Engineer: The target is a MafI family immunity protein from Streptomycetaceae: MTVDRGAVQASWNRTRNHLDAARAHLTGLANIDLSATLEFLEHNELELAFDCLVDLGHDLDLPLAFWQHLDRAAREMGLYSDALHTPHLTAADLCRRHLAAASEQERPPLTR

The starting binder is this nanobody, numbered sequentially along its chain: QLQLVESGGGLVQPGGSLRLSCEASGFISDSNDMGWYRQAPGKQRELVAFIFDDGRTIYADSVKGRFTISRDNAKNTVYLQMNSLRPEDTAIYYCATDVGGYGSARGYPAYWGKGTPVTVSS

Co-folded model of the target and the binder:
């Protein structure tokens, strides 16, 4: 089986773009240290960058868009697969829980 | 093929020190990043310290100032010096390597050791 290097690189680029978009929500916030996240992104350690962003954001009141970007990154990296028992399962579970909560808060009120 | 063997774990009193070693053998890439993770009973595995192939390091906040990761590229070995140990540091400590970024693109770490237990108890 031949690995399509172009498709792999495109997937990495989409993942990085989502992680960067999520990171932008944390830029400039007091008491948020992005240095580890930036180091992981610089070295293409995208799973660890994802873990950092979830850990930094899970105690904050962040908008739906933050969690939507992390969800997209997690899907690109396959972090929701149960088959692997990776060290990222805690961050992936937190991301899904926060995405669900943020989605409920932004759901339009029932009017009819 | 690639094997990671941790050593140096054991029982130690609070405030004590341990030095963990992780030796890689078999397939070895010249651009490996390496890290130490730990898993306490009933918890998920978490990153403790990470060292890049260029020598830069990252630590979990809970261990900054107490733990030091280092590497000896000639021996393909990474070390974790653990000082001022606390009961909450009790865990199985795992070494891992991320070979060429493949793990990050697929959501899997490249290779893991079998772990070395560390118990900090008075």
């Amino acid at each position: 089986m031949t690995v399509d290097r172009g498709a792999v690189q495109a997937s990495w680029n989409r993942t990085r773009n989502h992680l960067d978009a999520a990171r932008a929500h944390l830029t400039g916030l007091a008491n948020i240290d992005l240095s580890a996240t930036l180091e992981f992104l610089e070295h293409n350690e995208l799973e660890l960058a994802f873990d950092c962003l979830v850990d930094l954001g899970h105690d904050l009141d962040l908008p739906l868009a933050f969690w939507q970007h992390l969800d997209r990154a997690a899907r690109e990296m396959g972090l929701y697969s149960d088959a692997l028992h990776t060290p990222h399962l805690t961050a992936a579970d937190l991301c899904r829980r926060h995405l669900a909560a943020a989605s409920e808060q932004e759901r339009p009120p029932l009017t009819r | 093929q690639l094997q990671l063997v941790e050593s140096g774990g054991g029982l130690v009193q609070p405030g004590g020190s341990l030095r963990l070693s992780c030796e890689a053998s078999g397939f070895i890439s010249d651009s490996n990043d390496m890290g130490w993770y730990r898993q306490a009973p009933g918890k998920q595995r978490e990153l403790v310290a990470f060292i890049f192939d260029d020598g830069r390091t990252i630590y979990a906040d809970s261990v900054k100032g107490r733990f030091t990761i280092s590497r000896d590229n000639a021996k393909n070995t990474v070390y974790l010096q653990m000082n001022s140990l606390r009961p909450e540091d009790t865990a199985i400590y795992y070494c891992a390597t991320d070979v060429g970024g493949y793990g990050s693109a697929r959501g899997y770490p490249a290779y893991w050791g079998k772990g070395t237990p560390v118990t900090v108890s008075s």

Analyst: All structures here, and all judgments of how a mutation affects binding, are computed rather than measured.

Engineer: The first candidate is F50D+F52N, in CDR2. Phe50 rests against the target's Phe40, Glu45 and Leu48, and Phe52 against its Glu39, Phe40 and His43. What happens?

Analyst: It is a predicted loss, with no reliable placement of the binder, so the starting design remains the baseline. Small polar side chains probably cannot cover the target's Phe40 as the aromatic rings do.

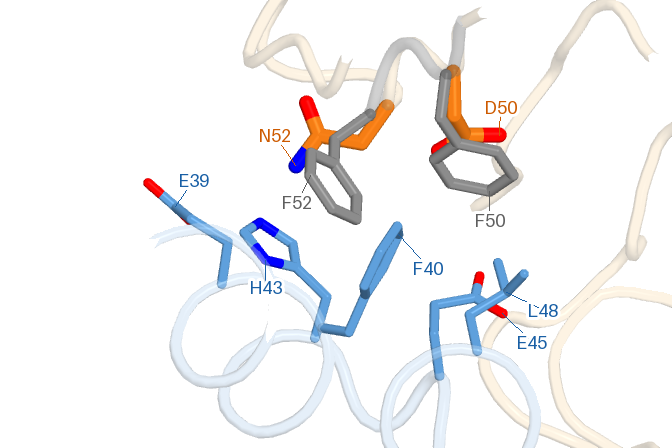
F50D+F52N beside target Glu39, Phe40, His43, Glu45 and Leu48, with old side chains gray, new ones orange and target residues blue. Each close-up shows one of several predicted models, with close polar atoms joined by dashes; the text follows the consensus of the predictions, so the two can differ.

Engineer: What about D98S+G101S+Y102W+A110H, in CDR3? Asp98 lies against the target's similarly charged Glu45, while the others make no steady contact.

Analyst: This gives a predicted gain and becomes the baseline. The binder shifts, and Ser98 hydrogen-bonds to target Glu45. Trp102 settles against the target's Arg5, Val8 and Trp12, with Ser101 grazing that same Trp12. His110 hydrogen-bonds to the target's Glu47 and leans on its Leu48. Relieving repulsion and burying a larger ring plausibly both help, though no mutation can be credited alone.

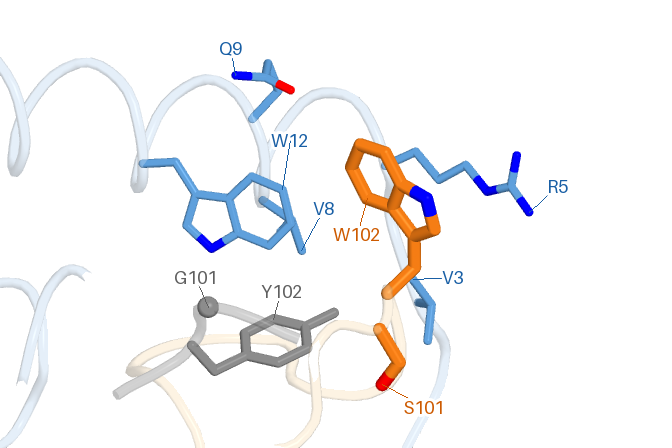
G101S+Y102W near target Val3, Arg5, Val8, Gln9 and Trp12.

Engineer: Next is D33R+F52S+R56N+H110N. Asp33, in CDR1, touches target Glu45, and Phe52 covers the target's Phe40 patch. Arg56, in CDR2, forms salt bridges with target Glu39 and Glu42, and His110 bonds to target Glu47.

Analyst: A large loss is predicted, and the binder has no dependable position. Arginine might seem suited to a neighboring glutamate, but giving up aromatic packing and salt bridges together could outweigh any benefit.

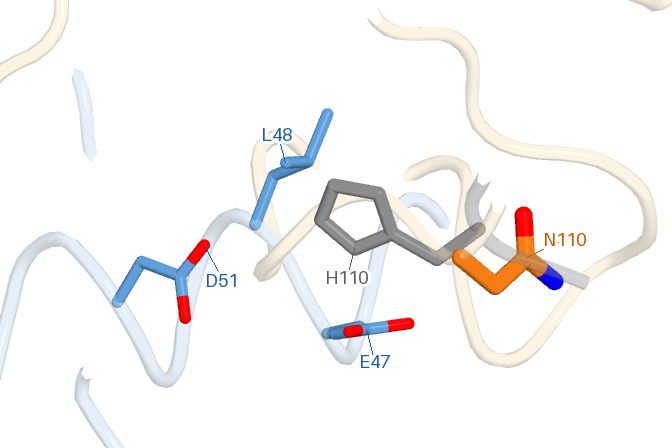
H110N beside target Glu47, Leu48 and Asp51.

Engineer: How does F52N+H110K fare? Phe52 contacts the target's Glu39, Phe40 and His43, and His110 its Glu47 and Leu48.

Analyst: It shows a large predicted loss, without a convincing complex. Asparagine lacks the broad face of phenylalanine, and flexible lysine may not reproduce histidine's combination of ring packing and directed hydrogen bonding. Either could be responsible.

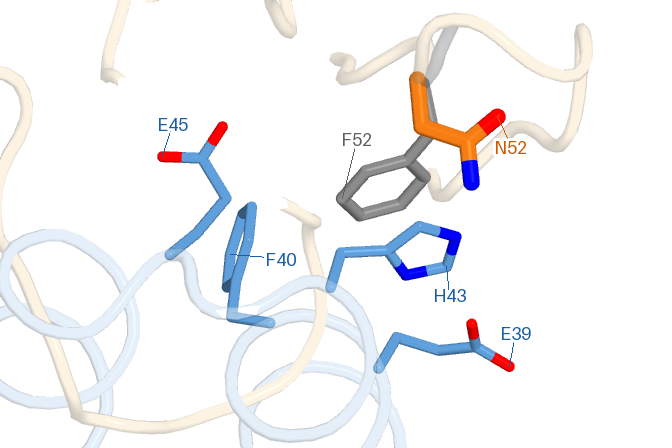
F52N among target Glu39, Phe40, His43 and Glu45.

Engineer: And F50L+Y108F? Phe50 sits on the target's Phe40 and Leu48, while Tyr108, in CDR3, lies against its Trp12.

Analyst: Although both mutations look conservative, the predicted loss is large, and the docking is uncertain. Leucine keeps the hydrophobic character but loses the flat ring, while phenylalanine drops tyrosine's hydroxyl. Shape at position 50 may matter, but the effects cannot be separated.

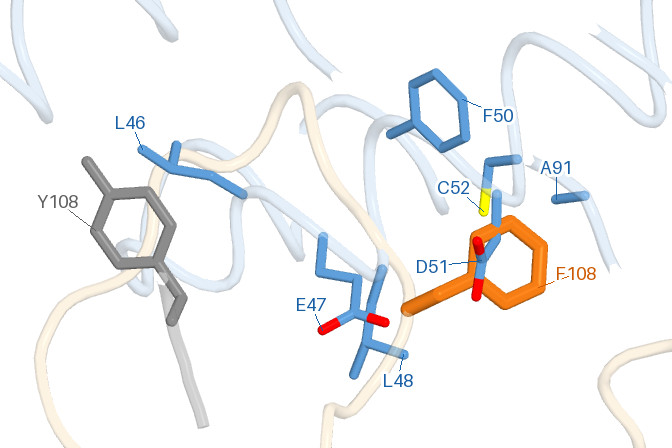
Y108F near target Leu46, Glu47, Leu48 and Asp51.

Engineer: Consider R56L+A105V. Arg56 pairs with the target's Glu39 and Glu42, and Ala105, in CDR3, just brushes its Val8.

Analyst: The prediction is a large loss, with no trustworthy arrangement of the two proteins. Leucine cannot form salt bridges with those acidic side chains, which is a likely cost. Branched valine could also constrain the loop.

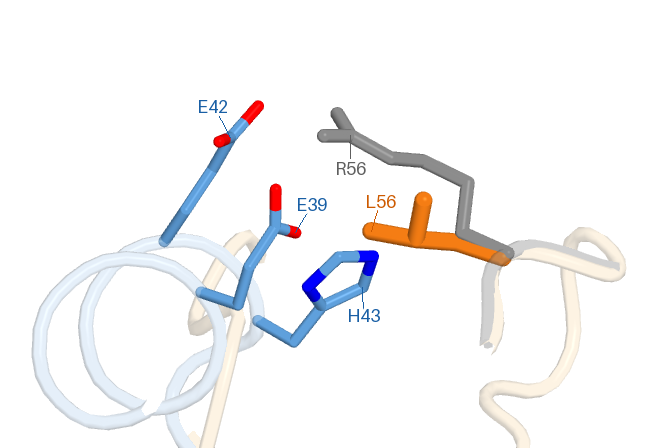
R56L beside target Glu39, Glu42 and His43.

Engineer: What does F52M+D54K do? Both CDR2 residues meet the target's His43, Phe52 through packing and Asp54 through a hydrogen bond.

Analyst: It brings a large predicted loss and leaves the binding mode unresolved. Methionine is probably too flexible to replace the ring, and charged lysine cannot accept a hydrogen bond as aspartate can. Adding positive charge near this acidic surface is apparently not enough.

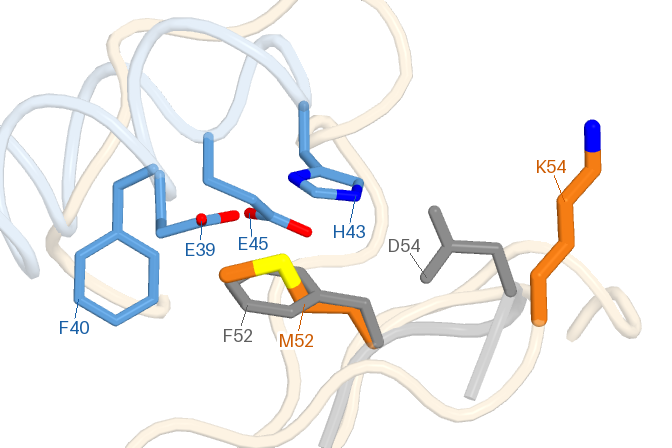
F52M+D54K near target Glu39, Phe40, His43 and Glu45.

Engineer: Then comes F50V+S101F. Phe50 covers the target's Phe40 and Leu48, whereas Ser101 only skims its Trp12.

Analyst: That is a large predicted loss, with no clear placement. Valine probably falls short of the hydrophobic surface that Phe50 reaches. The added ring at 101 does not make up for it and may carry its own cost.

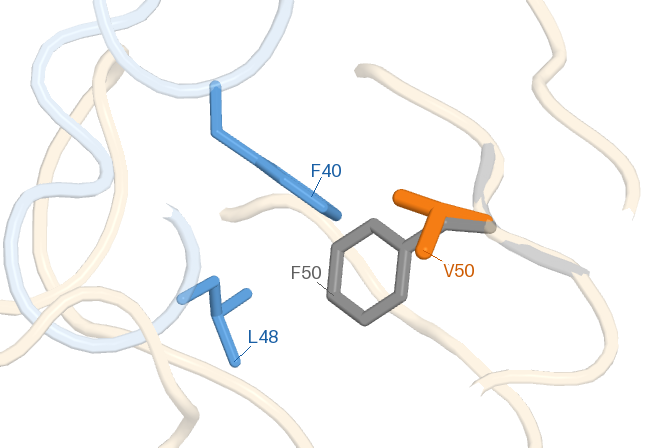
F50V beside target Phe40 and Leu48.

Engineer: How about D54E+S104R? Asp54 hydrogen-bonds to the target's His43, and Ser104, in CDR3, lightly touches its Val8.

Analyst: Here too the predicted loss is large, and the modelled complex is unreliable. Glutamate keeps the charge but carries it farther out, while arginine demands much more room than serine. Either might disturb the fit of its loop.

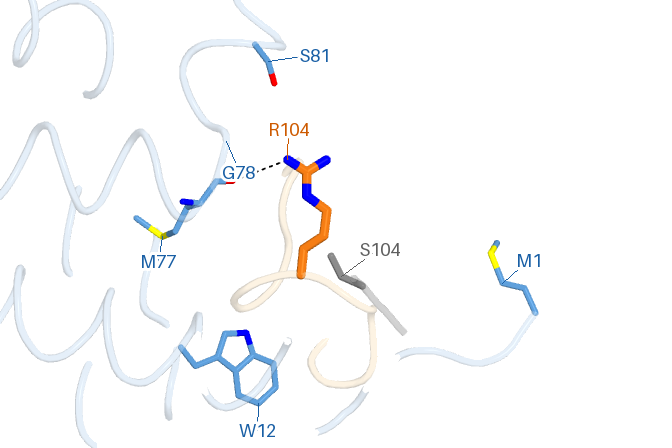
S104R with target Met1, Trp12, Met77, Gly78 and Ser81.

Engineer: Take D33Y+G103A. Asp33 sits against the negative charge of target Glu45, and Gly103, in CDR3, grazes target Val3.

Analyst: The pair produces a large predicted loss, with no settled orientation. The old contacts do not explain it, since removing the repulsion would be expected to help. Tyrosine may simply be too bulky there.

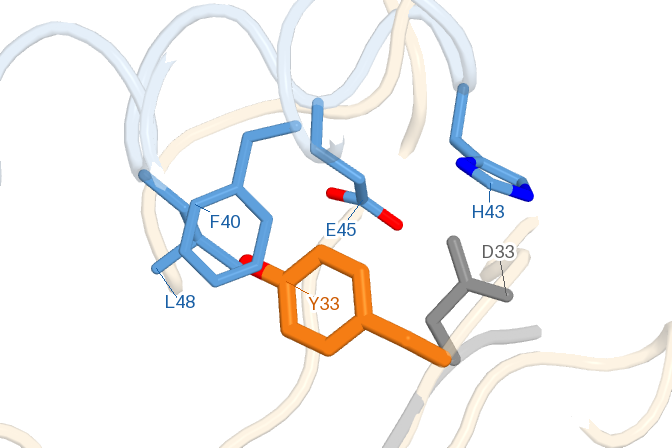
D33Y among target Phe40, His43, Glu45 and Leu48.

Engineer: What follows from S101F+S104W? These serines make only glancing contact, with the target's Trp12 and Val8 respectively.

Analyst: A large predicted loss follows, and no new contacts can be trusted. Light contact need not mean there is room to fill. Large rings on either side of the binder's Trp102 could crowd the interface or reshape the loop.

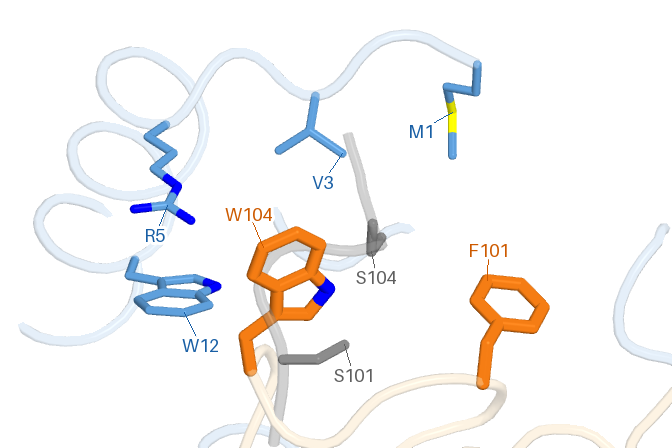
S101F+S104W near target Met1, Val3, Arg5 and Trp12.

Engineer: And A105I+H110N? Ala105 is just within reach of the target's Val8, while His110 bonds to its Glu47 and rests on its Leu48.

Analyst: This candidate also has a large predicted loss and no credible docking. Asparagine can hydrogen-bond, but it is shorter than histidine and has no ring to lay against leucine. Isoleucine's bulk may contribute as well.

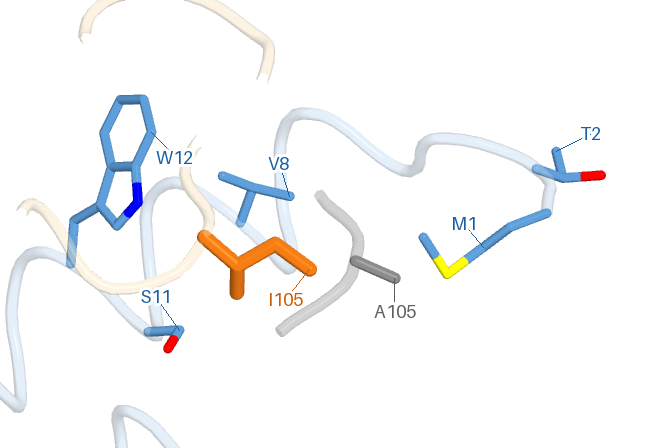
A105I near target Val8, Ser11 and Trp12.

Engineer: Next is R56K+Y108R. Arg56 forms salt bridges with the target's Glu39 and Glu42, and Tyr108 leans on its Trp12.

Analyst: A gain is predicted, making this the baseline. Lys56 keeps the bridge to target Glu39, while Arg108 lies along target Asn44 and Glu45 and forms a salt bridge with the latter. Elsewhere, Ser104 gains a backbone hydrogen bond to the target's Trp12, Ala105 meets its Met77, and Arg106 pairs with its Glu47. Asp54 loses its bond to target His43, and Asp33 no longer presses on target Glu45. Better charge matching between CDR3 and the target's glutamates is a likely reason, though neither mutation appears alone.

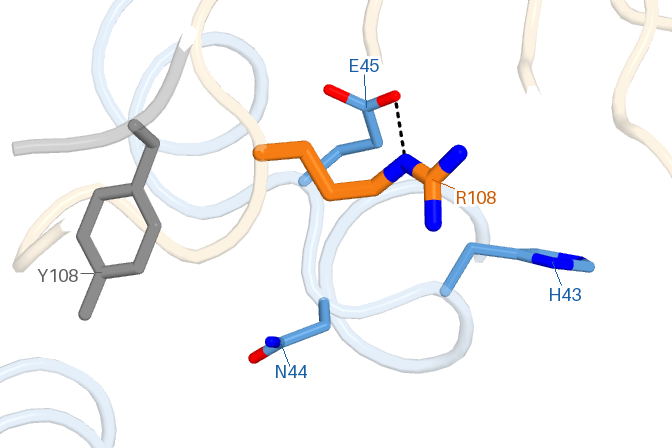
Y108R beside target His43, Asn44 and Glu45.

Engineer: What about K56Y+R106Y? Lys56 pairs with target Glu39. Arg106, in CDR3, bridges to the target's Glu47, hydrogen-bonds to the backbone of its Met77 and Gly78, and lies against its Met77 and Leu79.

Analyst: The result is a large predicted loss, with the binder's position in doubt. Both mutations remove a positive charge facing a glutamate, and tyrosine's hydroxyl probably cannot reproduce the hydrogen bonding of arginine.

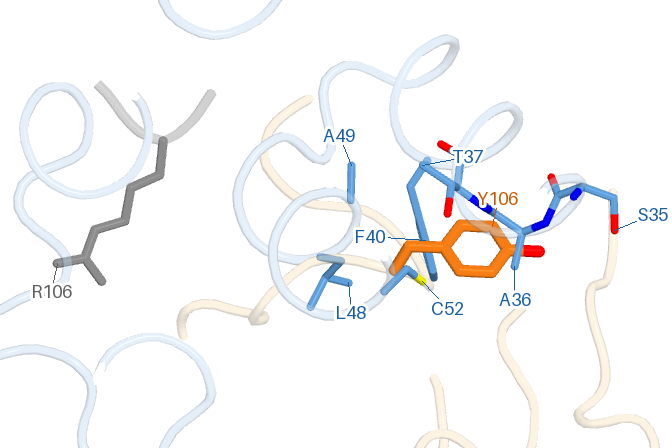
R106Y with target Ala36, Thr37, Phe40 and Leu48.

Engineer: How does R106Q+G107M compare? Arg106 holds the target's Glu47 and the stretch from Met77 to Leu79, while neighboring Gly107 brushes the target's Trp12, Asn44 and Leu46.

Analyst: It comes out as a large predicted loss. Gln106 merely grazes target Trp12, and Met107 lies against target Glu47 and Met77. Trp102 loses the target's Arg5 and Val8, and Ser104 loses its backbone hydrogen bond, although Asp54 regains its bond to target His43. The loop seems to rearrange, with methionine packing a poor substitute for arginine's charged and polar contacts.

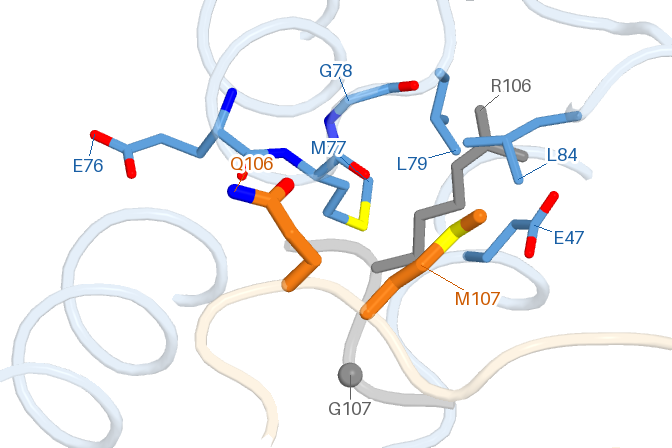
R106Q+G107M near target Glu47, Met77, Gly78 and Leu79.

Engineer: Consider D33H+G103E. Asp33 remains near the like charge of target Glu45, and Gly103 has no steady contact in this baseline.

Analyst: The candidate shows a predicted gain and is carried forward. His33 nestles against the target's His43 and Glu45 and hydrogen-bonds to that glutamate. Glu103 touches target Val3. Asp54 bonds to target His43 again, despite sitting near target Glu39. Histidine plausibly turns repulsion into a hydrogen bond at a size that fits better than arginine or tyrosine, but each of those mutations comes with others, and Glu103 may share the credit.

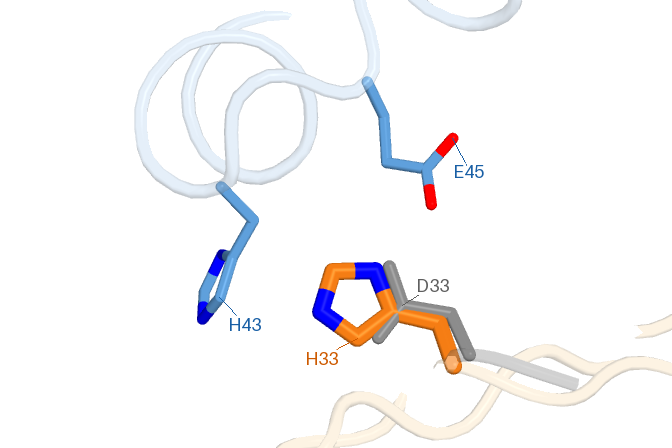
D33H beside target His43 and Glu45.

Engineer: And F52L+K56G+S98M+S101N? Phe52 covers the target's Glu39, Phe40 and His43, Lys56 pairs with its Glu39, Ser98 bonds to its Glu45, and Ser101 skims its Trp12.

Analyst: A large loss is predicted, without a dependable complex, so the baseline stands. Removing an aromatic ring, a salt bridge and a hydrogen-bonding hydroxyl together probably undermines both CDR2 and CDR3.

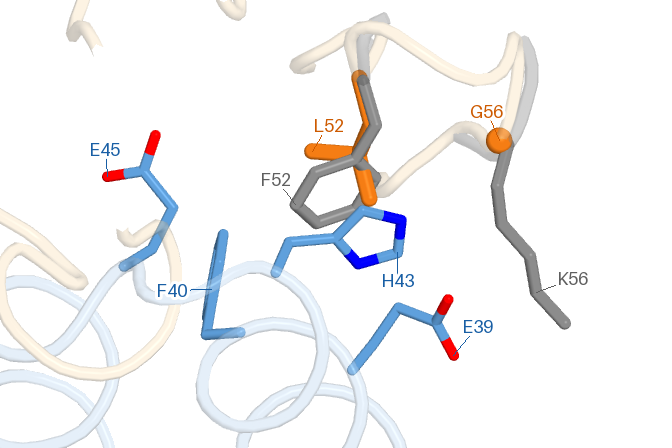
F52L+K56G near target Glu39, Phe40, His43 and Glu45.

Engineer: Which design is best overall?

Analyst: The one carrying D33H+R56K+D98S+G101S+Y102W+G103E+Y108R+A110H, which has a confidently modelled interface and a large predicted gain over the start. Its sequence is: QLQLVESGGGLVQPGGSLRLSCEASGFISDSNHMGWYRQAPGKQRELVAFIFDDGKTIYADSVKGRFTISRDNAKNTVYLQMNSLRPEDTAIYYCATSVGSWESARGRPHYWGKGTPVTVSS

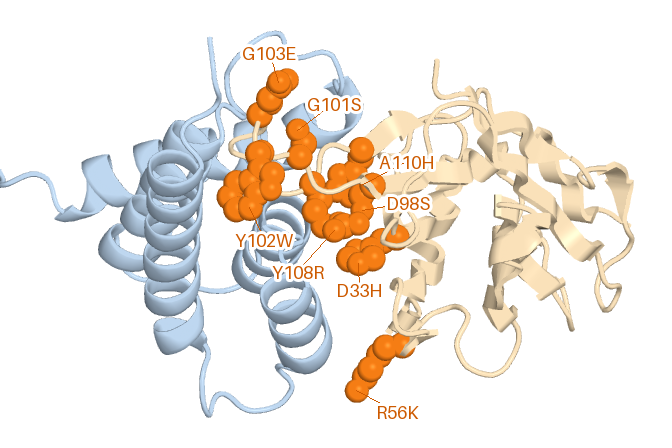
The whole final complex, with the target pale blue, the binder pale orange and side chains that differ from the start as orange spheres.

Engineer: What does this target want from a binder?

Analyst: The predictions favor aromatic cover for the target's Phe40, supplied by the binder's Phe50 and Phe52 and flanked by its Leu47 and Ile58. At a separate patch, they favor a large ring, Trp102, against the target's Arg5, Val8 and Trp12.

They also favor well-placed partners for the target's glutamates. The binder's positive Lys56, Arg106 and Arg108 pair with target Glu39, Glu47 and Glu45 respectively, and Arg106 also holds the target backbone at Met77 and Gly78. Compact hydrogen-bonding side chains suit binder positions 33, 98 and 110, all of which bond to target Glu45 in the final model.

The predictions argue against acidic residues facing that glutamate, replacing the rings at binder positions 50, 52 or 110, removing the charge at 56 or 106, and adding bulk at 101, 104 or 105. Since every candidate combines mutations, each of these preferences is an inference from groups of changes.